Nanobody replacements against an M48 family metallopeptidase

The target was an M48 family metallopeptidase from Gammaproteobacteria.

Target sequence: MLKHHIKPSELARLDVGKTLRHIYKFWLTQFIQNRQAFWQEKVGKSANSITPYTMKTRWGSCSTQAKTIRLSVWLAQFPPDCADYVLVHELCHLIEPNHSARFWAQVARVMPDYQLWHQQLKFGEL

Starting nanobody, numbered sequentially rather than by an antibody scheme: QVQLVESGGGLVQAGGSLRLSCAASGRTDGITIMGWFRQAPGKEREIVGAIVGFINYTYYADSVRGRVTISRDYAQNTVYLQMNSLKPEDTAVYYCAARRFRPGREGVGEDDFDYWGQGTQVTVSS

Modelled complex:
């Protein structure tokens, strides 16, 4: 465990990339704490856990058997509505596991404007 | 394609202040980090600072920390660099830079930015 105090000179030597990664994870942790209950109620399903994760190929994932959700820390770089959309998307997999018409109907029921945020995430390279 | 246009450069006396602007246009969706760099005569281009997306985290190089502020106007797609307590060693061409999101690309070095402005000259006289 690191000591509680880091000298200013040591902070100046920290890699900016590592610093940004910690900030993204912190932001997403707060996002989950603030938004999880609201969206679970709107979707009508609850996950056993929702955790931030460093994913390079997806914005989120859902294990329907374990009822666990992971959200990409990279969502911190985008409008918060994008993180809301991905959370709704993954929760909806607890209702419809596949990206069927019924799945998208569930996403649209909960978040009618989801395509705005989906489109912004398409311009990110994952 | 993203175009970046800097403005606000000029001649200022030591101890003075100057505000630079960078207007972004074109396909700006997915631009998540913007930054300011500078190049003094005979020196390599170096970072001044950067601002990260909607979380508004700002990074500043040690040489300017406490004397500069980066801010963003999302409605006008504009980033600002407020410089105070200017010194002759701040004389340089100042460049605006922007980065499209890519996972794993977390640094704020010159090679981490995709789009660059033409630069604006700042000259600080004694």
């Amino acid at each position: 465990m690191l000591k509680h105090h880091i000298k200013p000179s040591e902070l100046a030597r920290l890699d900016v990339g590592k610093t940004l990664r910690h900030i993204y994870k912190f932001w997403l942790t707060q996002f989950i704490q603030n938004r999880q209950a609201f969206w679970q109620e709107k979707v009508g399903k609850s996950a056993n856990s929702i955790t931030p994760y460093t994913m390079k190929t997806r914005w989120g994932s859902c294990s329907t058997q374990a009822k666990t959700i992971r959200l990409s820390v990279w969502l911190a770089q985008f409008p918060p509505d994008c993180a809301d959309y991905v959370l709704v998307h993954e929760l909806c997999h607890l209702i419809e596991p596949n990206h069927s018409a019924r799945f998208w109907a569930q996403v649209a029921r909960v978040m009618p404007d989801y395509q705005l945020w989906h489109q912004q995430l398409k311009f990110g390279e994952l | 394609q993203v175009q970046l246009v800097e403005s606000g450069g000029g001649l200022v006396q030591a101890g003075g202040s100057l505000r630079l602007s960078c207007a972004a246009s074109g396909r700006t969706d997915g631009i998540t980090i913007m930054g300011w760099f500078r190049q003094a005569p005979g020196k390599e281009r170096e970072i001044v600072g950067a601002i990260v997306g909607f979380i508004n985290y700002t990074y500043y190089a040690d040489s300017v920390r406490g004397r500069v502020t980066i801010s963003r106007d999302y409605a006008q797609n504009t980033v600002y660099l407020q410089m105070n307590s200017l010194k002759p060693e701040d004389t340089a061409v100042y460049y605006c830079a922007a980065r499209r999101f890519r996972p794993g690309r977390e640094g704020v070095g010159e090679d981490d930015f995709d789009y660059w402005g033409q630069g604006t000259q700042v000259t600080v006289s004694s």

All structures and effects described here were computed, and none was measured in an experiment.

The first mutant, D29F/T32V/V108D, ranked far worse than the starting nanobody, which served as the reference. In the reference, CDR1 residue D29 lay against target F123, T32 hydrogen-bonded to target Q77, and V108 in CDR3 touched target V16. The mutant could not be placed reliably on the target, so no single replacement could be blamed.

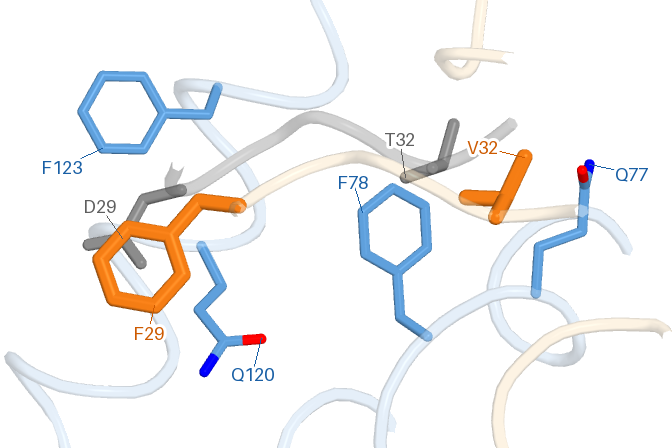
T32V and D29F near target Q77, F78, Q120 and F123, with old side chains in gray, new ones in orange and target residues in blue. In every panel, a dashed line is a polar contact in that particular model; only those that persist from model to model count as bonds in the text.

With T32L/F54Y/E106I, computed binding went down sharply. The replacements removed the hydroxyl that bonded to target Q77, added one to the CDR2 ring lying on target F78 and P79, and took away the CDR3 charge paired with target R21. Any of these might have mattered, but the model gave no dependable pose.

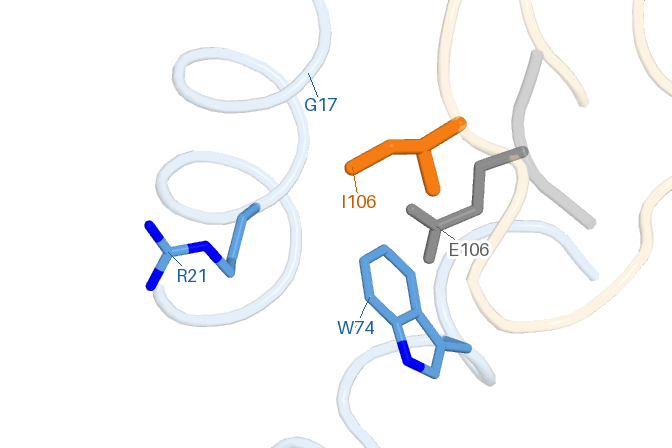
E106I beside target G17, R21 and W74.

D29W/F54I/Y59K was also predicted to impair binding severely. The binder gave up two aromatic rings, F54 on target F78 and P79 and Y59 on target V16, and gained a bulky indole where D29 had met target F123. The new contacts were too uncertain to read.

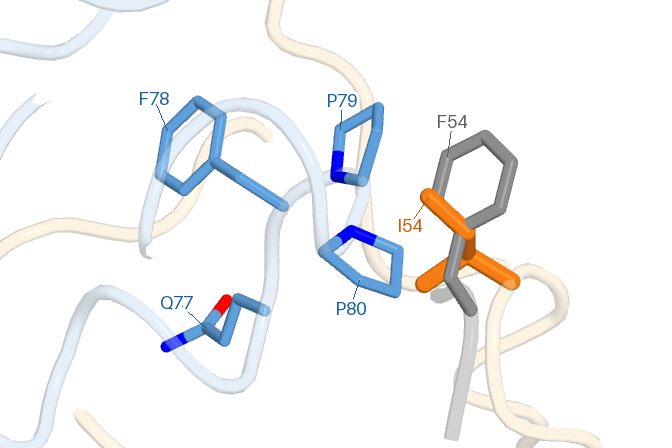
F54I laid onto the reference pose, with target Q77, F78, P79 and P80.

F54W/G104A ranked worse than the reference. W54 reached the same target residues as the phenylalanine, F78 and P79, while A104 made no lasting contact where glycine had grazed target W74. The larger ring may have fitted less well, or CDR3 may have needed glycine's flexibility; the contacts did not settle it.

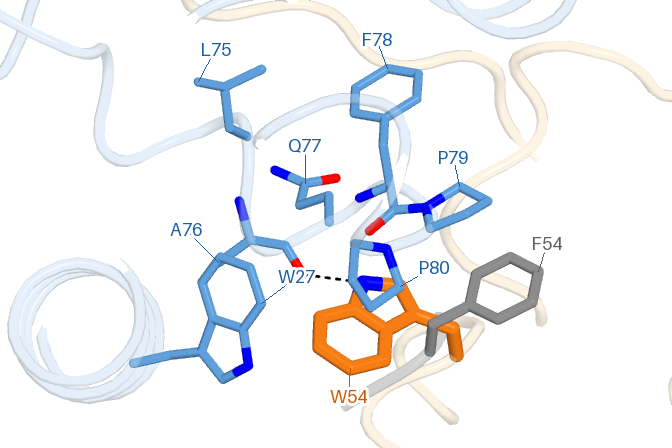
F54W among target W27 and L75 through P80.

Y59A/E106R left computed binding about the same. A59 lost the contact with target V16, and R106 turned a salt bridge with target R21 into a close pairing of like charges. The pose shifted, however, and binder F54 gained a backbone hydrogen bond to target Q77 and contact with P80, perhaps offsetting the losses. Neither replacement was kept.

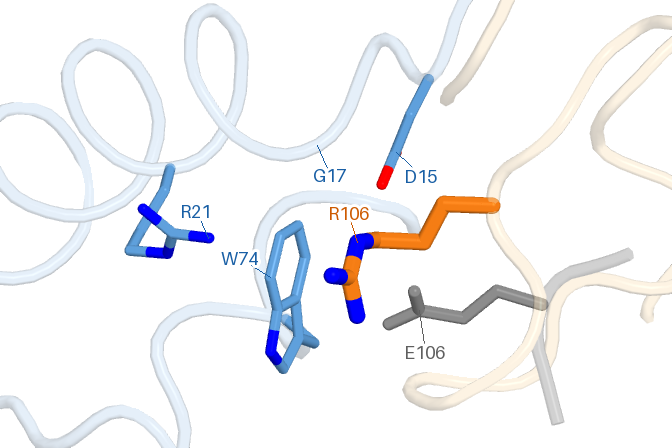
E106R with target D15, G17, R21 and W74.

T32V/P103F/V108D ranked better and became the reference. Binder P103 had touched only target L126, whereas F103 spread across target K56, T57, R58, W59, W74 and G124. A phenyl ring suits tryptophans and the aliphatic stems of lysine and arginine, making this the likeliest source of the gain, although it was not tested alone. V32 still lay on target Q77 and F78 without the hydrogen bond, and D108 hardly reached target V16.

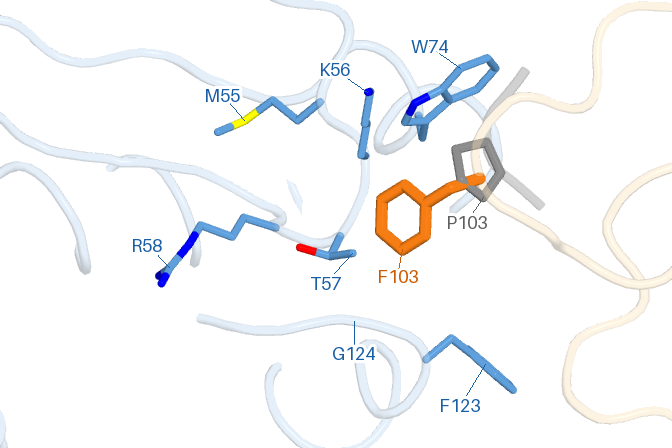
P103F with target M55 through R58, W74, F123 and G124.

Computed binding went down with D29F/E106I/G109T. Two salt bridges disappeared, from binder D29 to target K122 and from binder E106 to target R21. In exchange, F29 touched target Q120 and I106 touched target G17 and W74, apparently too little to compensate. Position 109 had no stable contact before or after.

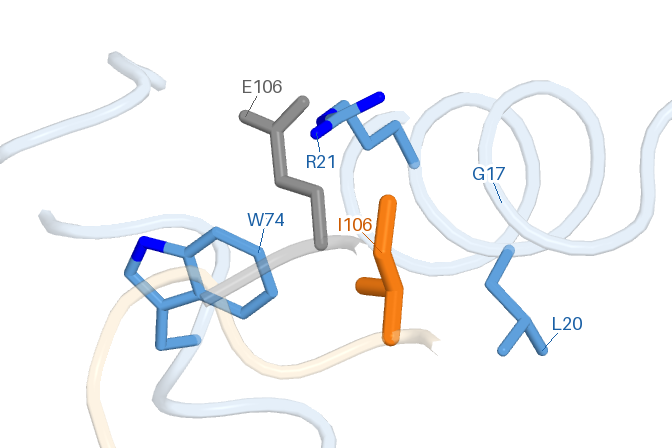
E106I near target G17, L20, R21 and W74.

V52F/Y59K was predicted to improve binding, and both CDR2 replacements were carried forward. Where V52 had touched target Y24, F52 rested on target L11, V16 and L20, an aliphatic helical patch well suited to a large nonpolar ring. K59 traded the tyrosine's contact with target L20 for L14 and V16, and hydrogen-bonded to the L14 backbone. The pose shifted, giving binder F54 a backbone hydrogen bond to target Q77 and breaking the salt bridge to target R21.

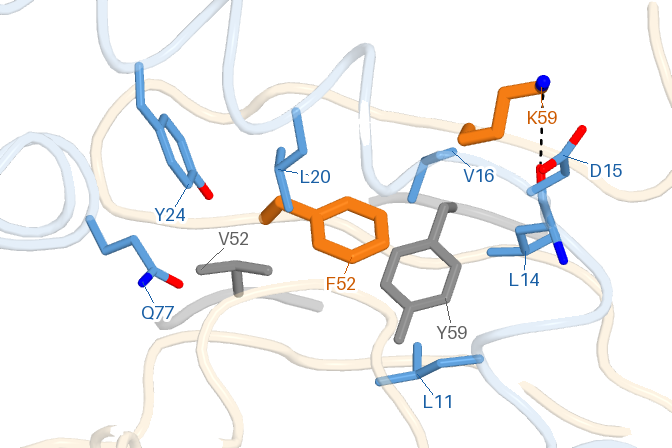
V52F and Y59K with target L11, L14, V16, L20 and Y24.

V32L/G53Y ranked far below this new reference. Binder V32 had sat against target Q77 and F78, and G53 had just brushed target Y24 and Q77. Both replacements added bulk there, so crowding was a plausible cause, though no trustworthy pose emerged to confirm it.

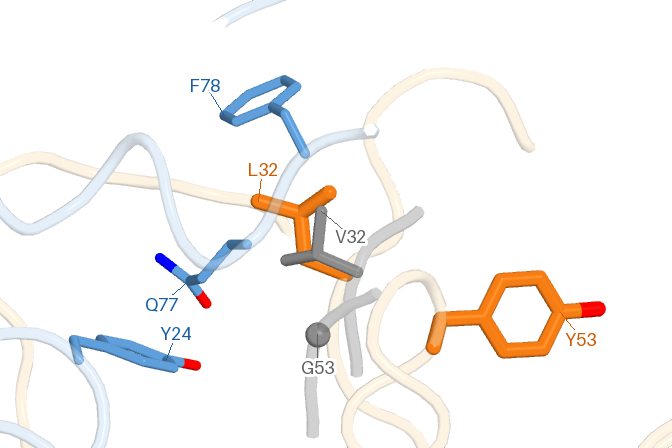
V32L and G53Y near target Y24, Q77 and F78.

A50Y/F101V/F103D brought a large drop in computed binding. It stripped two rings from CDR3, both of which had contacted target W59 and W74, and put a charge in place of one. It also enlarged A50, which had skimmed target L11 and L14. Lost aromatic packing seemed a likely cause, but the mutant's placement was unresolved.

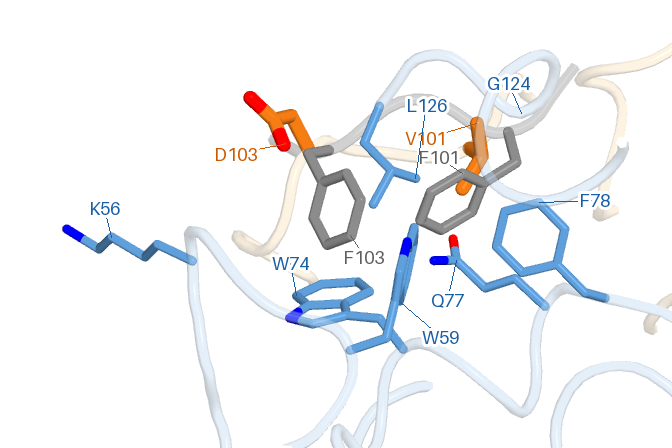
F103D and F101V with target K56, W59, W74, Q77 and F78.

The double reversion F52V/F103P ranked far worse. V52 kept target L20 and returned to Y24 but lost L11 and V16, while P103 found no steady partner. The pose moved, and binder F54 lost its backbone bond to target Q77. This supported the value of the two phenylalanines together without separating their contributions.

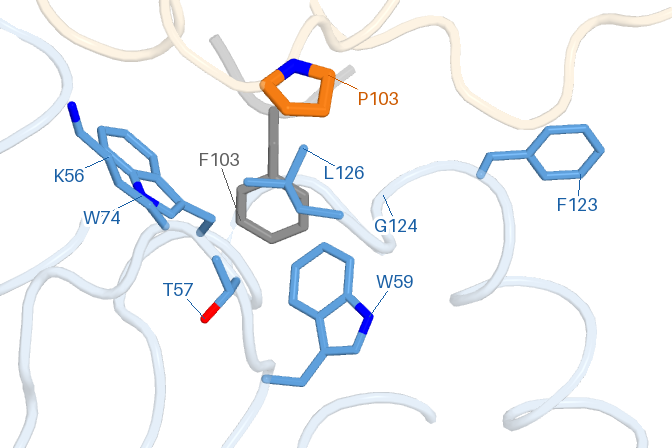
F103P near target K56, T57, W59, W74 and F123.

For R27W/D29F/I55L, computed binding went up, and the mutant became the reference. Binder R27 had sat near the like charge of target K122, with which D29 formed a salt bridge. Now W27 and F29 both lay on target F123 and G124, with W27 hydrogen-bonding to the F123 backbone and F29 extending to target Q119 and Q120. L55 kept the isoleucine's contacts with target Y24 and W27, so the gain probably came from the CDR1 rings. All three replacements of the first mutant were now present, suggesting that their effect depended on the rest of the binder.

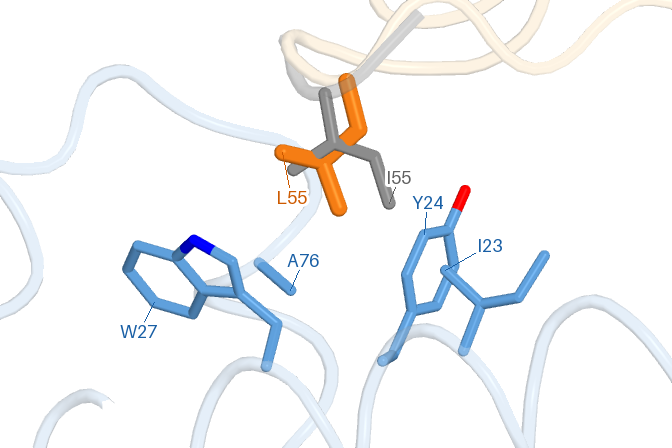
I55L with target I23, Y24, W27 and A76.

E106I/D112N ranked level with the reference and was not adopted. Binder E106 by now only grazed target W74, and I106 found target L20. N112 met target S9 and hydrogen-bonded to the backbone of target E10, where the aspartate had merely skimmed L11. These gains may have been cancelled as binder R105 neared the like charge of target R21 and binder W27 left target G124.

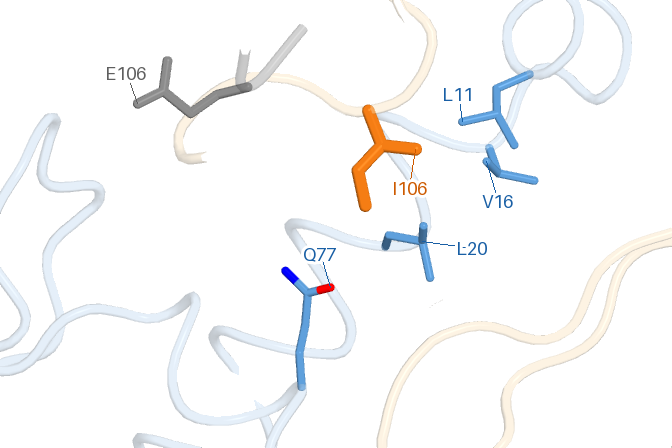
E106I with target L11, V16, L20 and Q77, the reference binder laid onto the new pose.

Predicted binding was essentially unchanged by E106I/G109T/E110A, so the reference stood. I106 touched target L20 and W74, T109 made only glancing contacts, and A110 lost a backbone hydrogen bond with target S9. Binder R105 again approached target R21, and small gains and losses appeared to balance.

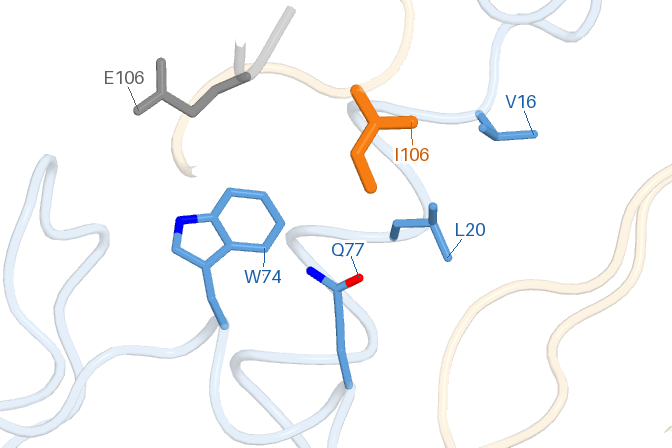
E106I near target V16, L20, W74 and Q77, with the reference binder superposed on the new pose.

I33A/E106I/G109T ranked about the same as the reference and was set aside. A33 gave up the isoleucine's contact with target L11, I106 lay against target G17, R21 and W74, and T109 scarcely reached target S9. Either the contact from I33 mattered little or the other changes made up for it.

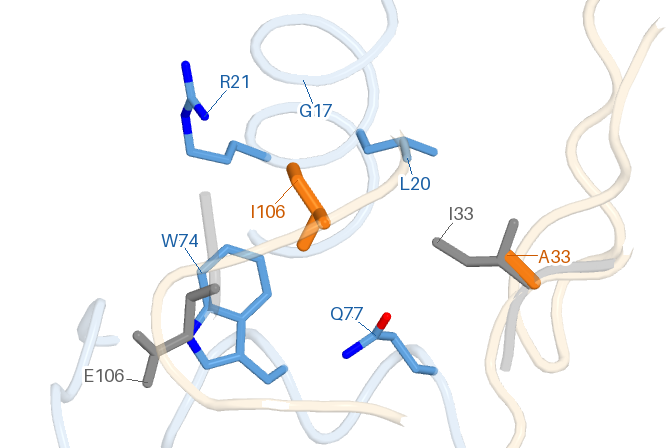
E106I and I33A with target G17, L20, R21, W74 and Q77, the reference binder overlaid on the new pose.

The best design overall carried R27W/D29F/T32V/V52F/I55L/Y59K/P103F/V108D. It ranked far better than the starting nanobody, and its interface was predicted with confidence.

Final sequence: QVQLVESGGGLVQAGGSLRLSCAASGWTFGIVIMGWFRQAPGKEREIVGAIFGFLNYTKYADSVRGRVTISRDYAQNTVYLQMNSLKPEDTAVYYCAARRFRFGREGDGEDDFDYWGQGTQVTVSS

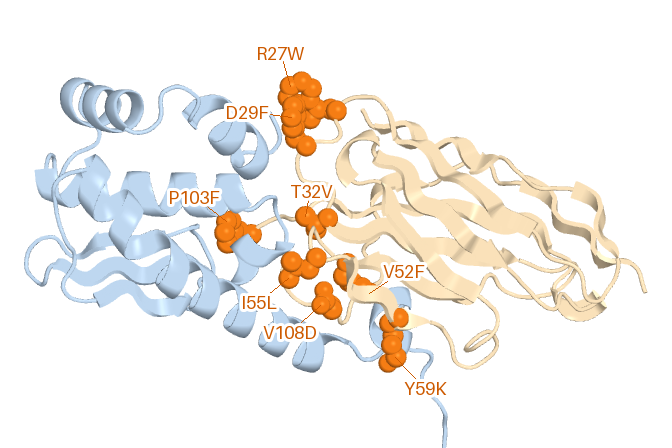
The whole final complex, with the target in pale blue, the binder in pale orange and side chains that differ from the start as orange spheres.

Against this target, the predictions favored aromatic side chains in all three loops. In CDR3, F101 covered target W59, W74 and F78, and F103 covered the target loop from K56 to W59. In CDR2, F52 and Y57 lay on the aliphatic surface between target L11 and I23, while F54 rested on target F78 to P80 and bonded through its backbone to Q77. In CDR1, W27 and F29 gathered around target F123. Supporting these were a compact V32, an aliphatic residue at 55 against target Y24 and W27, and K59 reaching the backbone of target L14. Framework residues E44 and R45 formed salt bridges with target K7 and E10, though neither was varied.

The predictions disfavored mutants that removed the rings at binder positions 52, 101 or 103, replaced F54, or added bulk at 32, 50 or 53, although each of these changes came with others. No mutant that altered binder positions 106, 109, 110 or 112 ranked better than its reference.